# Mutating a minibinder against a histidine kinase domain protein

The target is a signal transduction histidine kinase internal region domain-containing protein from Cytophagales.

Target sequence: MAISFAFIVGGVYEVIYYLKLYRLALTDAEDLKKAKMQTELDALRQQVNPHFLFNSLNSLTALIGEDPQKAETFSEELSSVYRYLLRCNDATLVPLSAELDFLNSYYHLLKTRHGDSLILTANILSNGEERQLPPLTLQLLIENAVKHNIILPEQPLNINLYLDESNWLVVSNNIQRKSTRVLSNGVGLSNILTKYRMLGQPAPIIEDDGREFRVTLPLV

Starting binder: SRKERRARLLRRIVRLVISEYEELVEERRRRRDDDDDDDDDEEFREDKEEFREELEEYLDEQIERIRR

All structures and binding outcomes here are computed, and none has been tested experimentally.

## L16V/E50D/Y58W

Q: Binder L16 touches target S79 and R83, E50 pairs with target R45, and Y58 meets target F54 and L57 while hydrogen-bonding to N58. Is my colleague right that L16V/E50D/Y58W weakens binding?

A: No, predicted binding is comparable, and the start remains the baseline. Valine and tryptophan keep the old packing partners, which may cushion the loss of hydrogen bonds to target N58 and T61. The shorter aspartate hardly reaches R45.

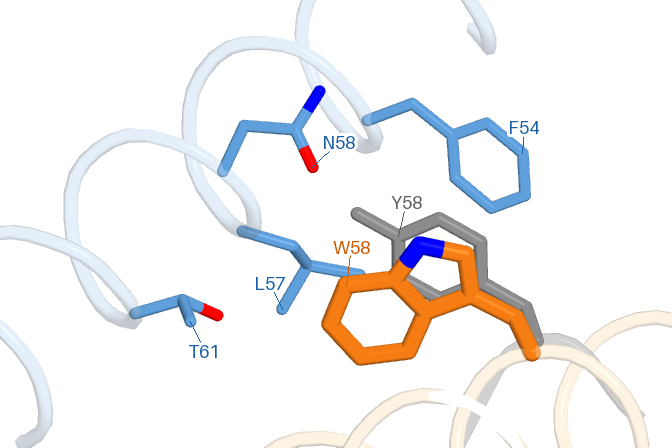
Y58W, with the old side chain gray, the new one orange, and target F54, L57, N58 and T61 blue. The close-ups each come from a single predicted structure, whose polar contacts are dashed; the text follows the consensus of the predictions, so the two can differ.

## Y58H

Q: Would Y58H alone, replacing the tyrosine bonded to target N58, hurt the binder's grip?

A: No, the predicted grip improves, and this mutant becomes the baseline. Histidine still touches target F54 and L57, while binder Q62 and R65 now hydrogen-bond to target N58. The smaller ring may give them room.

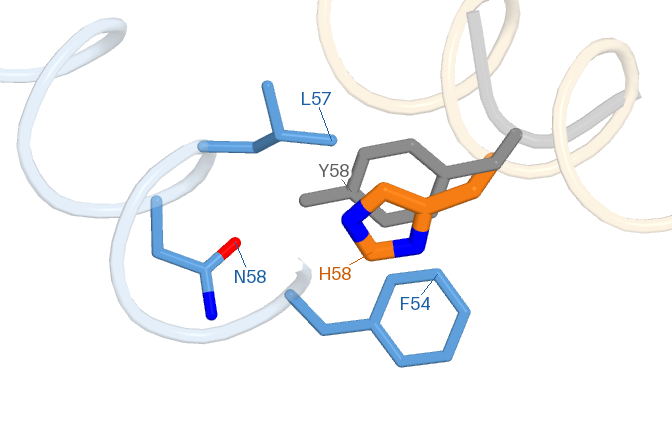
Y58H beside target F54, L57 and N58.

## R12K

Q: Binder R12 has no lasting contact with the target. Is R12K an improvement?

A: No, modeled binding is neither better nor worse, so the baseline stays. Lysine keeps the charge and likewise finds no steady partner.

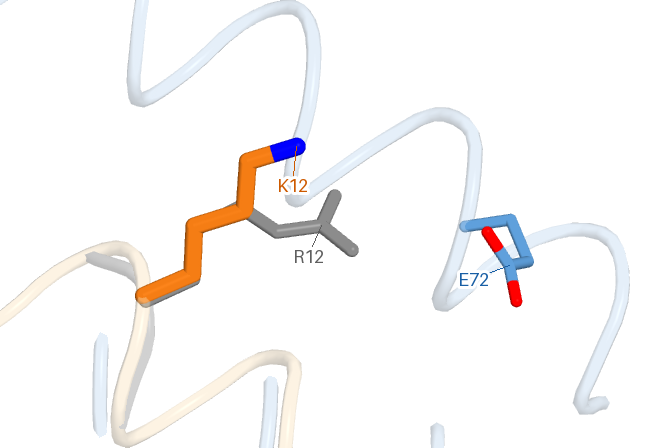
R12K with target E72.

## L16H/D34E/R65V

Q: Binder L16 meets target S79 and R83, loop residue D34 has no steady partner, and R65 engages target N58 and T61. Does L16H/D34E/R65V leave binding better or worse?

A: Far worse, by prediction. Histidine loses target R83, and valine touches T61 but cannot hydrogen-bond to N58. Either loss could matter, while binder E34 remains unengaged.

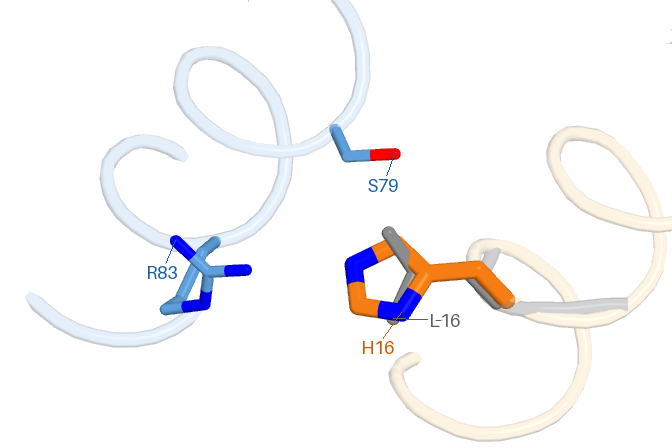
L16H with target S79 and R83.

## L16F

Q: My colleague expects L16F, enlarging the leucine beside target S79 and R83, to weaken binding. Do the predictions agree?

A: Yes, predicted binding is weaker. Phenylalanine touches the same residues, so the contacts do not explain it. Together with the valine and histidine mutants, this suggests that the site prefers an aliphatic side chain to a ring.

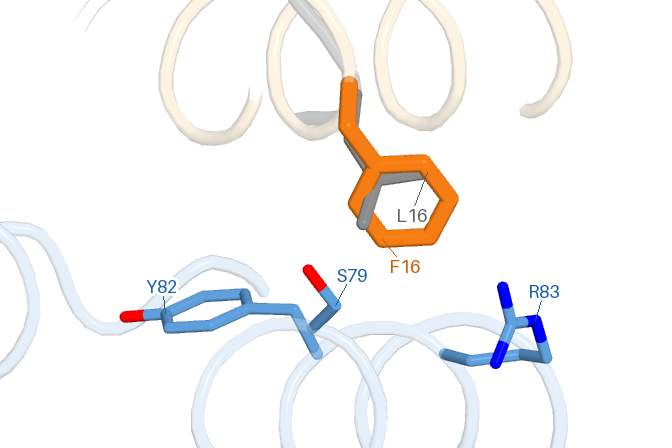
L16F with target S79, Y82 and R83.

## V17T/D34P/F51S

Q: Binder V17 rests against target L53 and Y82, D34 lies free in the loop, and F51 covers target R45 and V48. Would V17T/D34P/F51S hurt the grip?

A: Yes, the predicted loss is large, and no reliable bound arrangement emerges. Making a hydrophobic contact polar on each helix is a likely cause, though proline may also distort the loop.

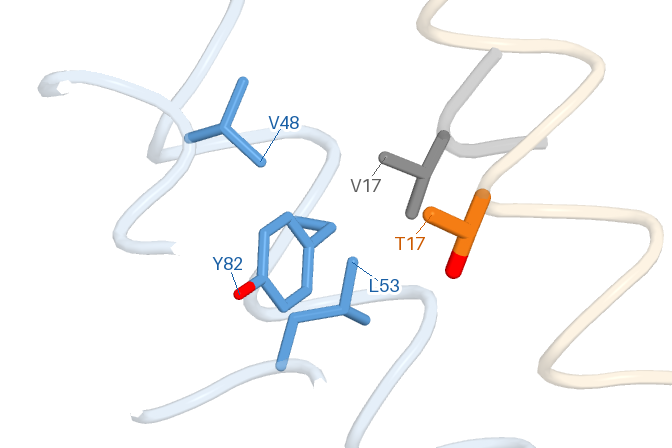
V17T overlaid on the baseline pose, with target V48, L53 and Y82.

## L9I/I13E/Y21M

Q: On the binder's first helix, L9 touches target A71, E72 and S75; I13 meets target L57, L78 and S79; and Y21 contacts target L44, R45 and V48. Is L9I/I13E/Y21M an improvement?

A: No, it is a large predicted regression, with the binder's placement uncertain. Burying glutamate among leucines is probably costly, and methionine cannot reproduce tyrosine's hydrogen bond to target R45.

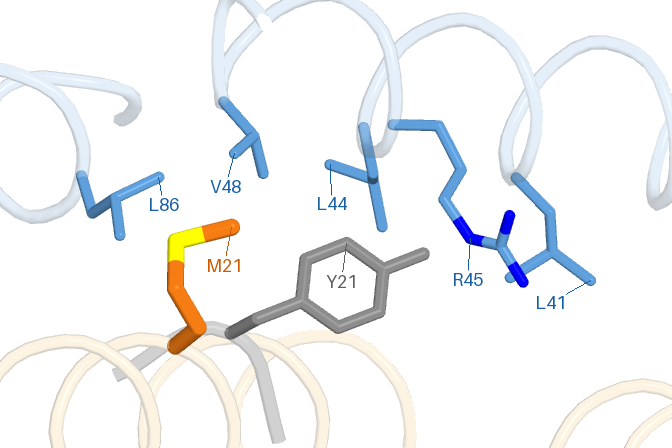
Y21M overlaid on the baseline pose, with target L44, R45 and V48.

## F44I/E54D/L55Q

Q: On the binder's second helix, F44 touches target M37 and L41, E54 pairs with target R45, and L55 meets target L53 and F54. Is F44I/E54D/L55Q better or worse?

A: Worse, in the model. Aspartate keeps the salt bridge, but isoleucine loses target L41, and glutamine leaves F54 and only grazes L53. Reduced hydrophobic coverage may be responsible.

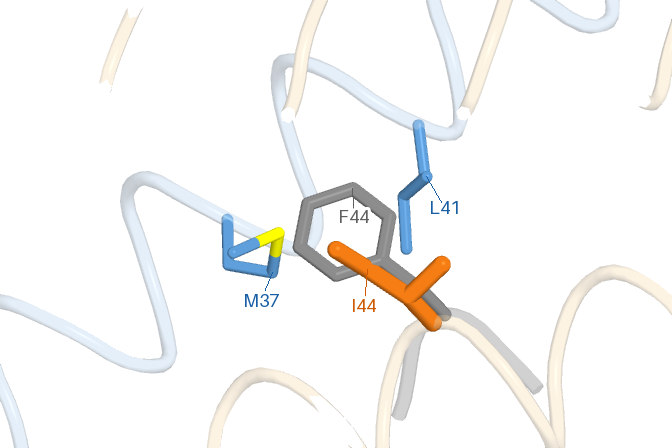
F44I with target M37 and L41.

## R2S/E27R/R31Q

Q: Binder R2 has no steady partner, while E27 sits near the like-charged target D90, with which binder R31 forms a salt bridge. Does R2S/E27R/R31Q bind more poorly, as my colleague thinks?

A: No, it is predicted to bind more strongly and becomes the baseline. Binder R27 pairs with target D90 and hydrogen-bonds to the L86 backbone, while binder Q31 hydrogen-bonds to D90. Turning repulsion into attraction plausibly helps, although no mutant isolates it.

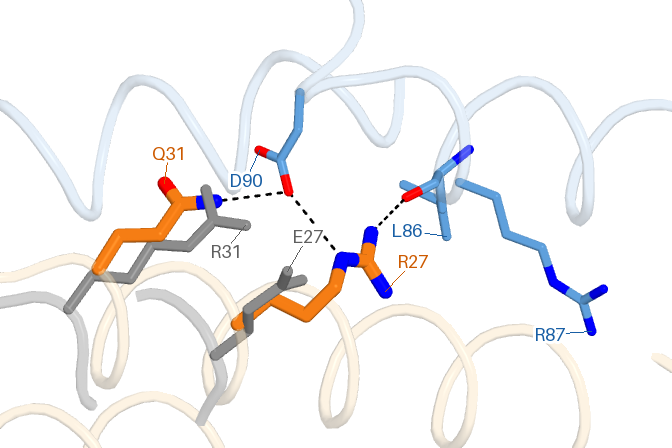
E27R and R31Q with target L86, R87 and D90.

## E43D/F51Q/E54H

Q: Binder E43 touches target M37, F51 lies against target R45 and V48, and E54 pairs with that arginine. Would E43D/F51Q/E54H hurt the grip?

A: Yes, modeled binding weakens. Aspartate retains target M37, but glutamine only brushes its neighbors and histidine trades the salt bridge for contact with target F54. Binder Y21 also loses its hydrogen bond, so a looser hold on target R45 may explain the decline.

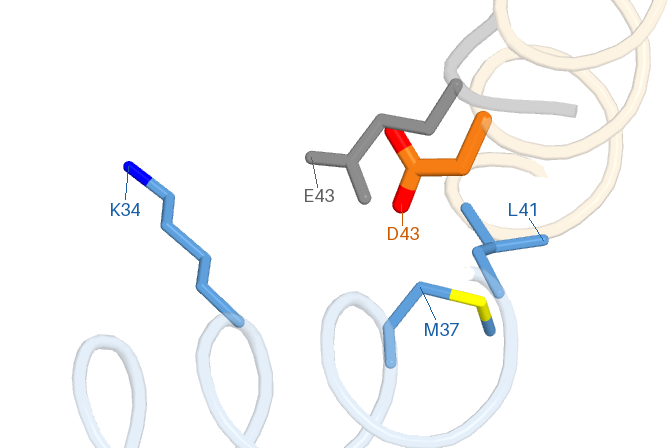
E43D with target K34, M37 and L41.

## Y21D/L55I/Q62N

Q: Binder Y21 sits against target L44, R45 and V48, L55 touches target L53 and F54, and Q62 hydrogen-bonds to target N58 and T61. Does Y21D/L55I/Q62N improve binding?

A: No, predicted binding falls sharply, leaving no dependable pose. Putting a small charged group in place of a packed ring is a likely cause, though the other mutations may contribute.

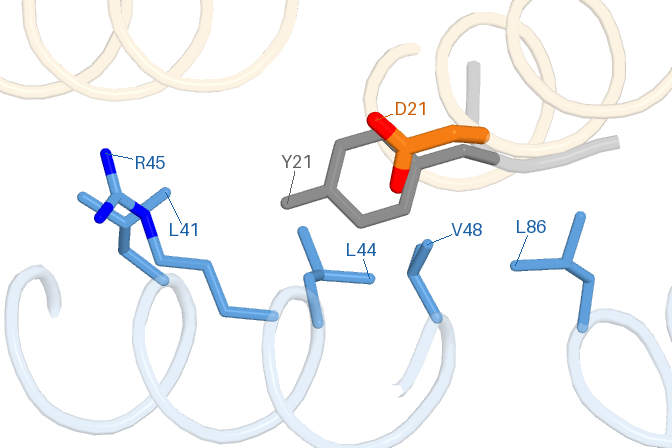
Y21D with target L44, R45 and V48.

## I13L/R32H/D47L

Q: Binder I13 touches target L78 and S79, R32 grazes target M37, and D47 meets target L41 and pairs with R45. Is I13L/R32H/D47L better or worse?

A: Neither; predicted binding is about equal, and the baseline stays. Binder L13 adds target L57, H32 hydrogen-bonds to target E40, and L47 lies against target L41, L44 and R45. These gains may offset the lost polar bonds to R45.

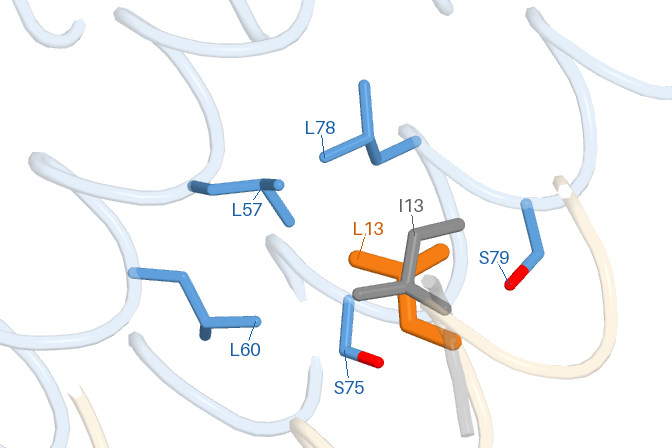
I13L with target L57, L78 and S79.

## L9V/D37P/D40S

Q: Binder L9 touches target A71, E72 and S75, while binder D37 and D40 pair with target K33. Is my colleague right that L9V/D37P/D40S weakens binding?

A: No, computed binding is comparable, so the baseline stands. Valine shifts to target L60, serine touches target M37, and proline has no steady partner. Binder D36 picks up target K33, perhaps compensating for the lost salt bridges.

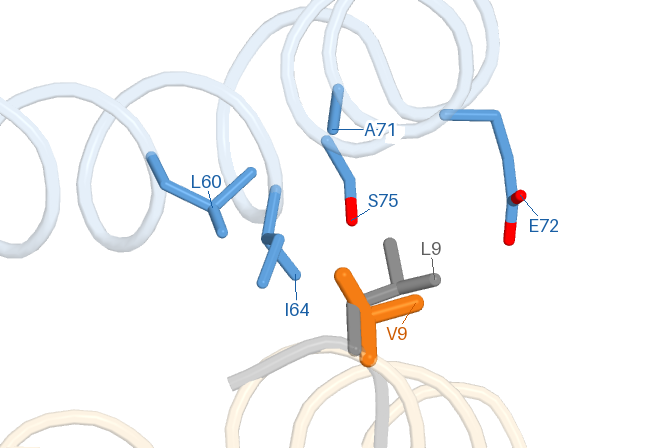
L9V with target L60, A71, E72 and S75.

## R27P/F51M/E54D

Q: Binder R27 holds target L86 and D90, F51 covers target R45 and V48, and E54 pairs with R45. Would R27P/F51M/E54D hurt the grip?

A: Yes, the expected grip is much weaker, and the complex cannot be modeled with confidence. Proline removes arginine's bonding group and may disrupt the first helix, although its effect is not isolated.

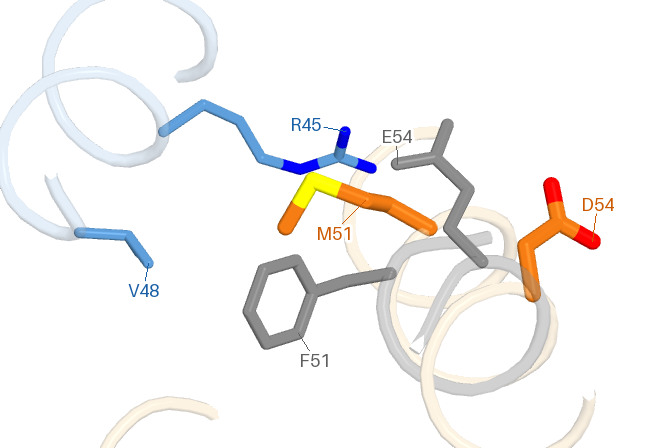
F51M and E54D overlaid on the baseline pose, with target R45 and V48.

## L10E/E20N/E54N

Q: Binder L10 touches target L60 and I64, while binder E20 and E54 pair with target R87 and R45, respectively. Is L10E/E20N/E54N an improvement?

A: No, it is a severe predicted regression with no trustworthy placement. The likely costs are a charge facing a hydrophobic patch and the loss of acidic partners for the arginines.

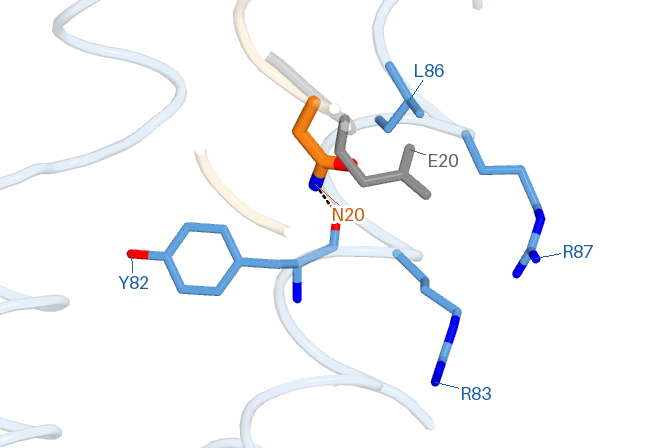
E20N with target Y82, R83, L86 and R87.

## R27K/E50P/L55R

Q: Binder R27 engages target L86 and D90, E50 pairs with target R45, and L55 meets target L53 and F54. Is R27K/E50P/L55R better or worse?

A: Far worse, by prediction, and the bound geometry is unresolved. Lysine preserves the charge, but proline may break the second helix, and arginine probably suits the hydrophobic patch poorly.

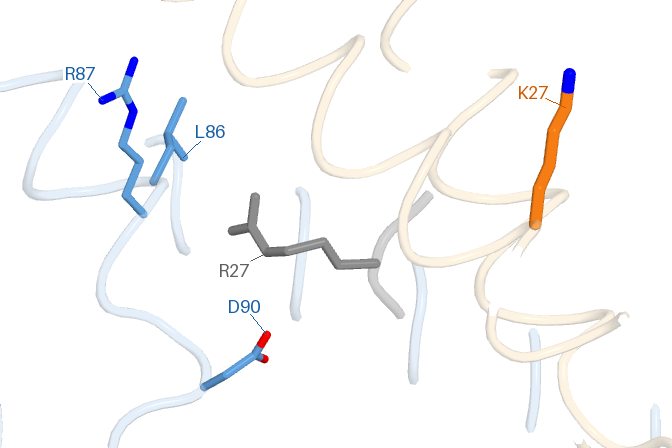
R27K overlaid on the baseline pose, with target L86, R87 and D90.

## R6G/D40V/H58F

Q: Binder R6 touches target I64 and P68, D40 engages target K33 and M37, and H58 now rests only on target F54. Does R6G/D40V/H58F bind more poorly, as my colleague suspects?

A: No, predicted binding is stronger, and these mutations are kept. Phenylalanine spans target F54 and L57, valine keeps M37 without the K33 salt bridge, and glycine scarcely reaches I64. Better hydrophobic packing at binder position 58 may help, but the mutations are only tested together.

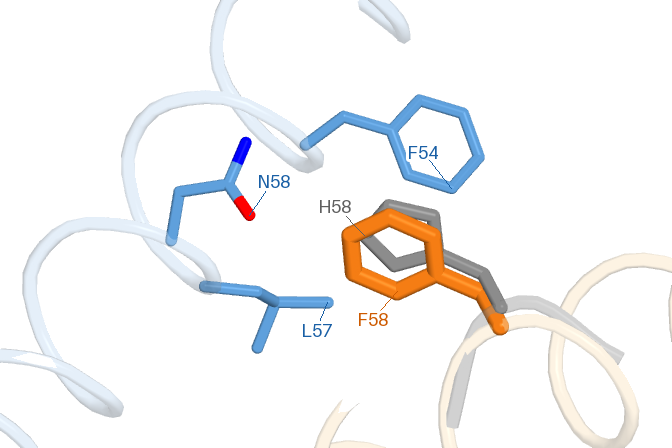
H58F with target F54, L57 and N58.

## What this target wants from a binder

The best design carries R2S/R6G/E27R/R31Q/D40V/Y58F. It has a confidently modeled interface and is predicted to bind far better than the start.

Final binder: SSKERGARLLRRIVRLVISEYEELVERRRRQRDDDDDDDVDEEFREDKEEFREELEEFLDEQIERIRR

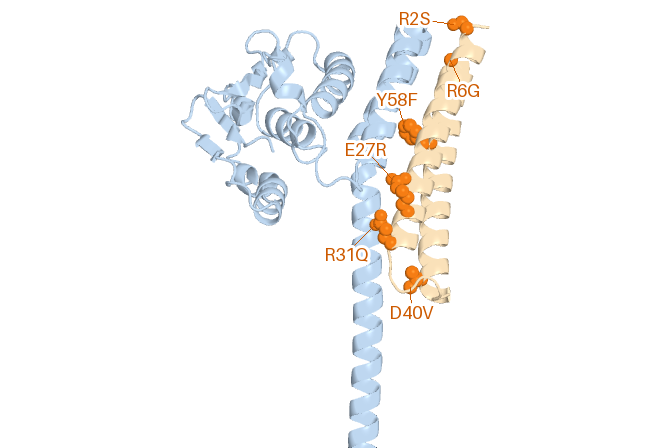
The final complex, with the target pale blue, the binder pale orange, and side chains that differ from the start as orange spheres.

The predictions favor a hydrophobic face spanning both binder helices, though most evidence comes from combined mutations. On the first helix, aliphatic residues at 10, 13 and 17 cover target L60, L78, L53 and Y82, and leucine at 16 fares better than phenylalanine. Binder Y21, F44 and F51 lay rings along the target helix from M37 to V48, while binder L55 and F58 cover the patch at target F54 and L57.

Around this face, the models favor complementary polar groups. Binder E20 pairs with target R87, binder R27 and Q31 engage target D90, and binder Q62 and R65 hydrogen-bond to target N58. Binder acids at 47, 50 and 54 surround target R45, although not every salt bridge appears essential.

The predictions argue against charged or polar replacements in the hydrophobic face, rings at binder position 16, an acid facing target D90, and prolines within the helices.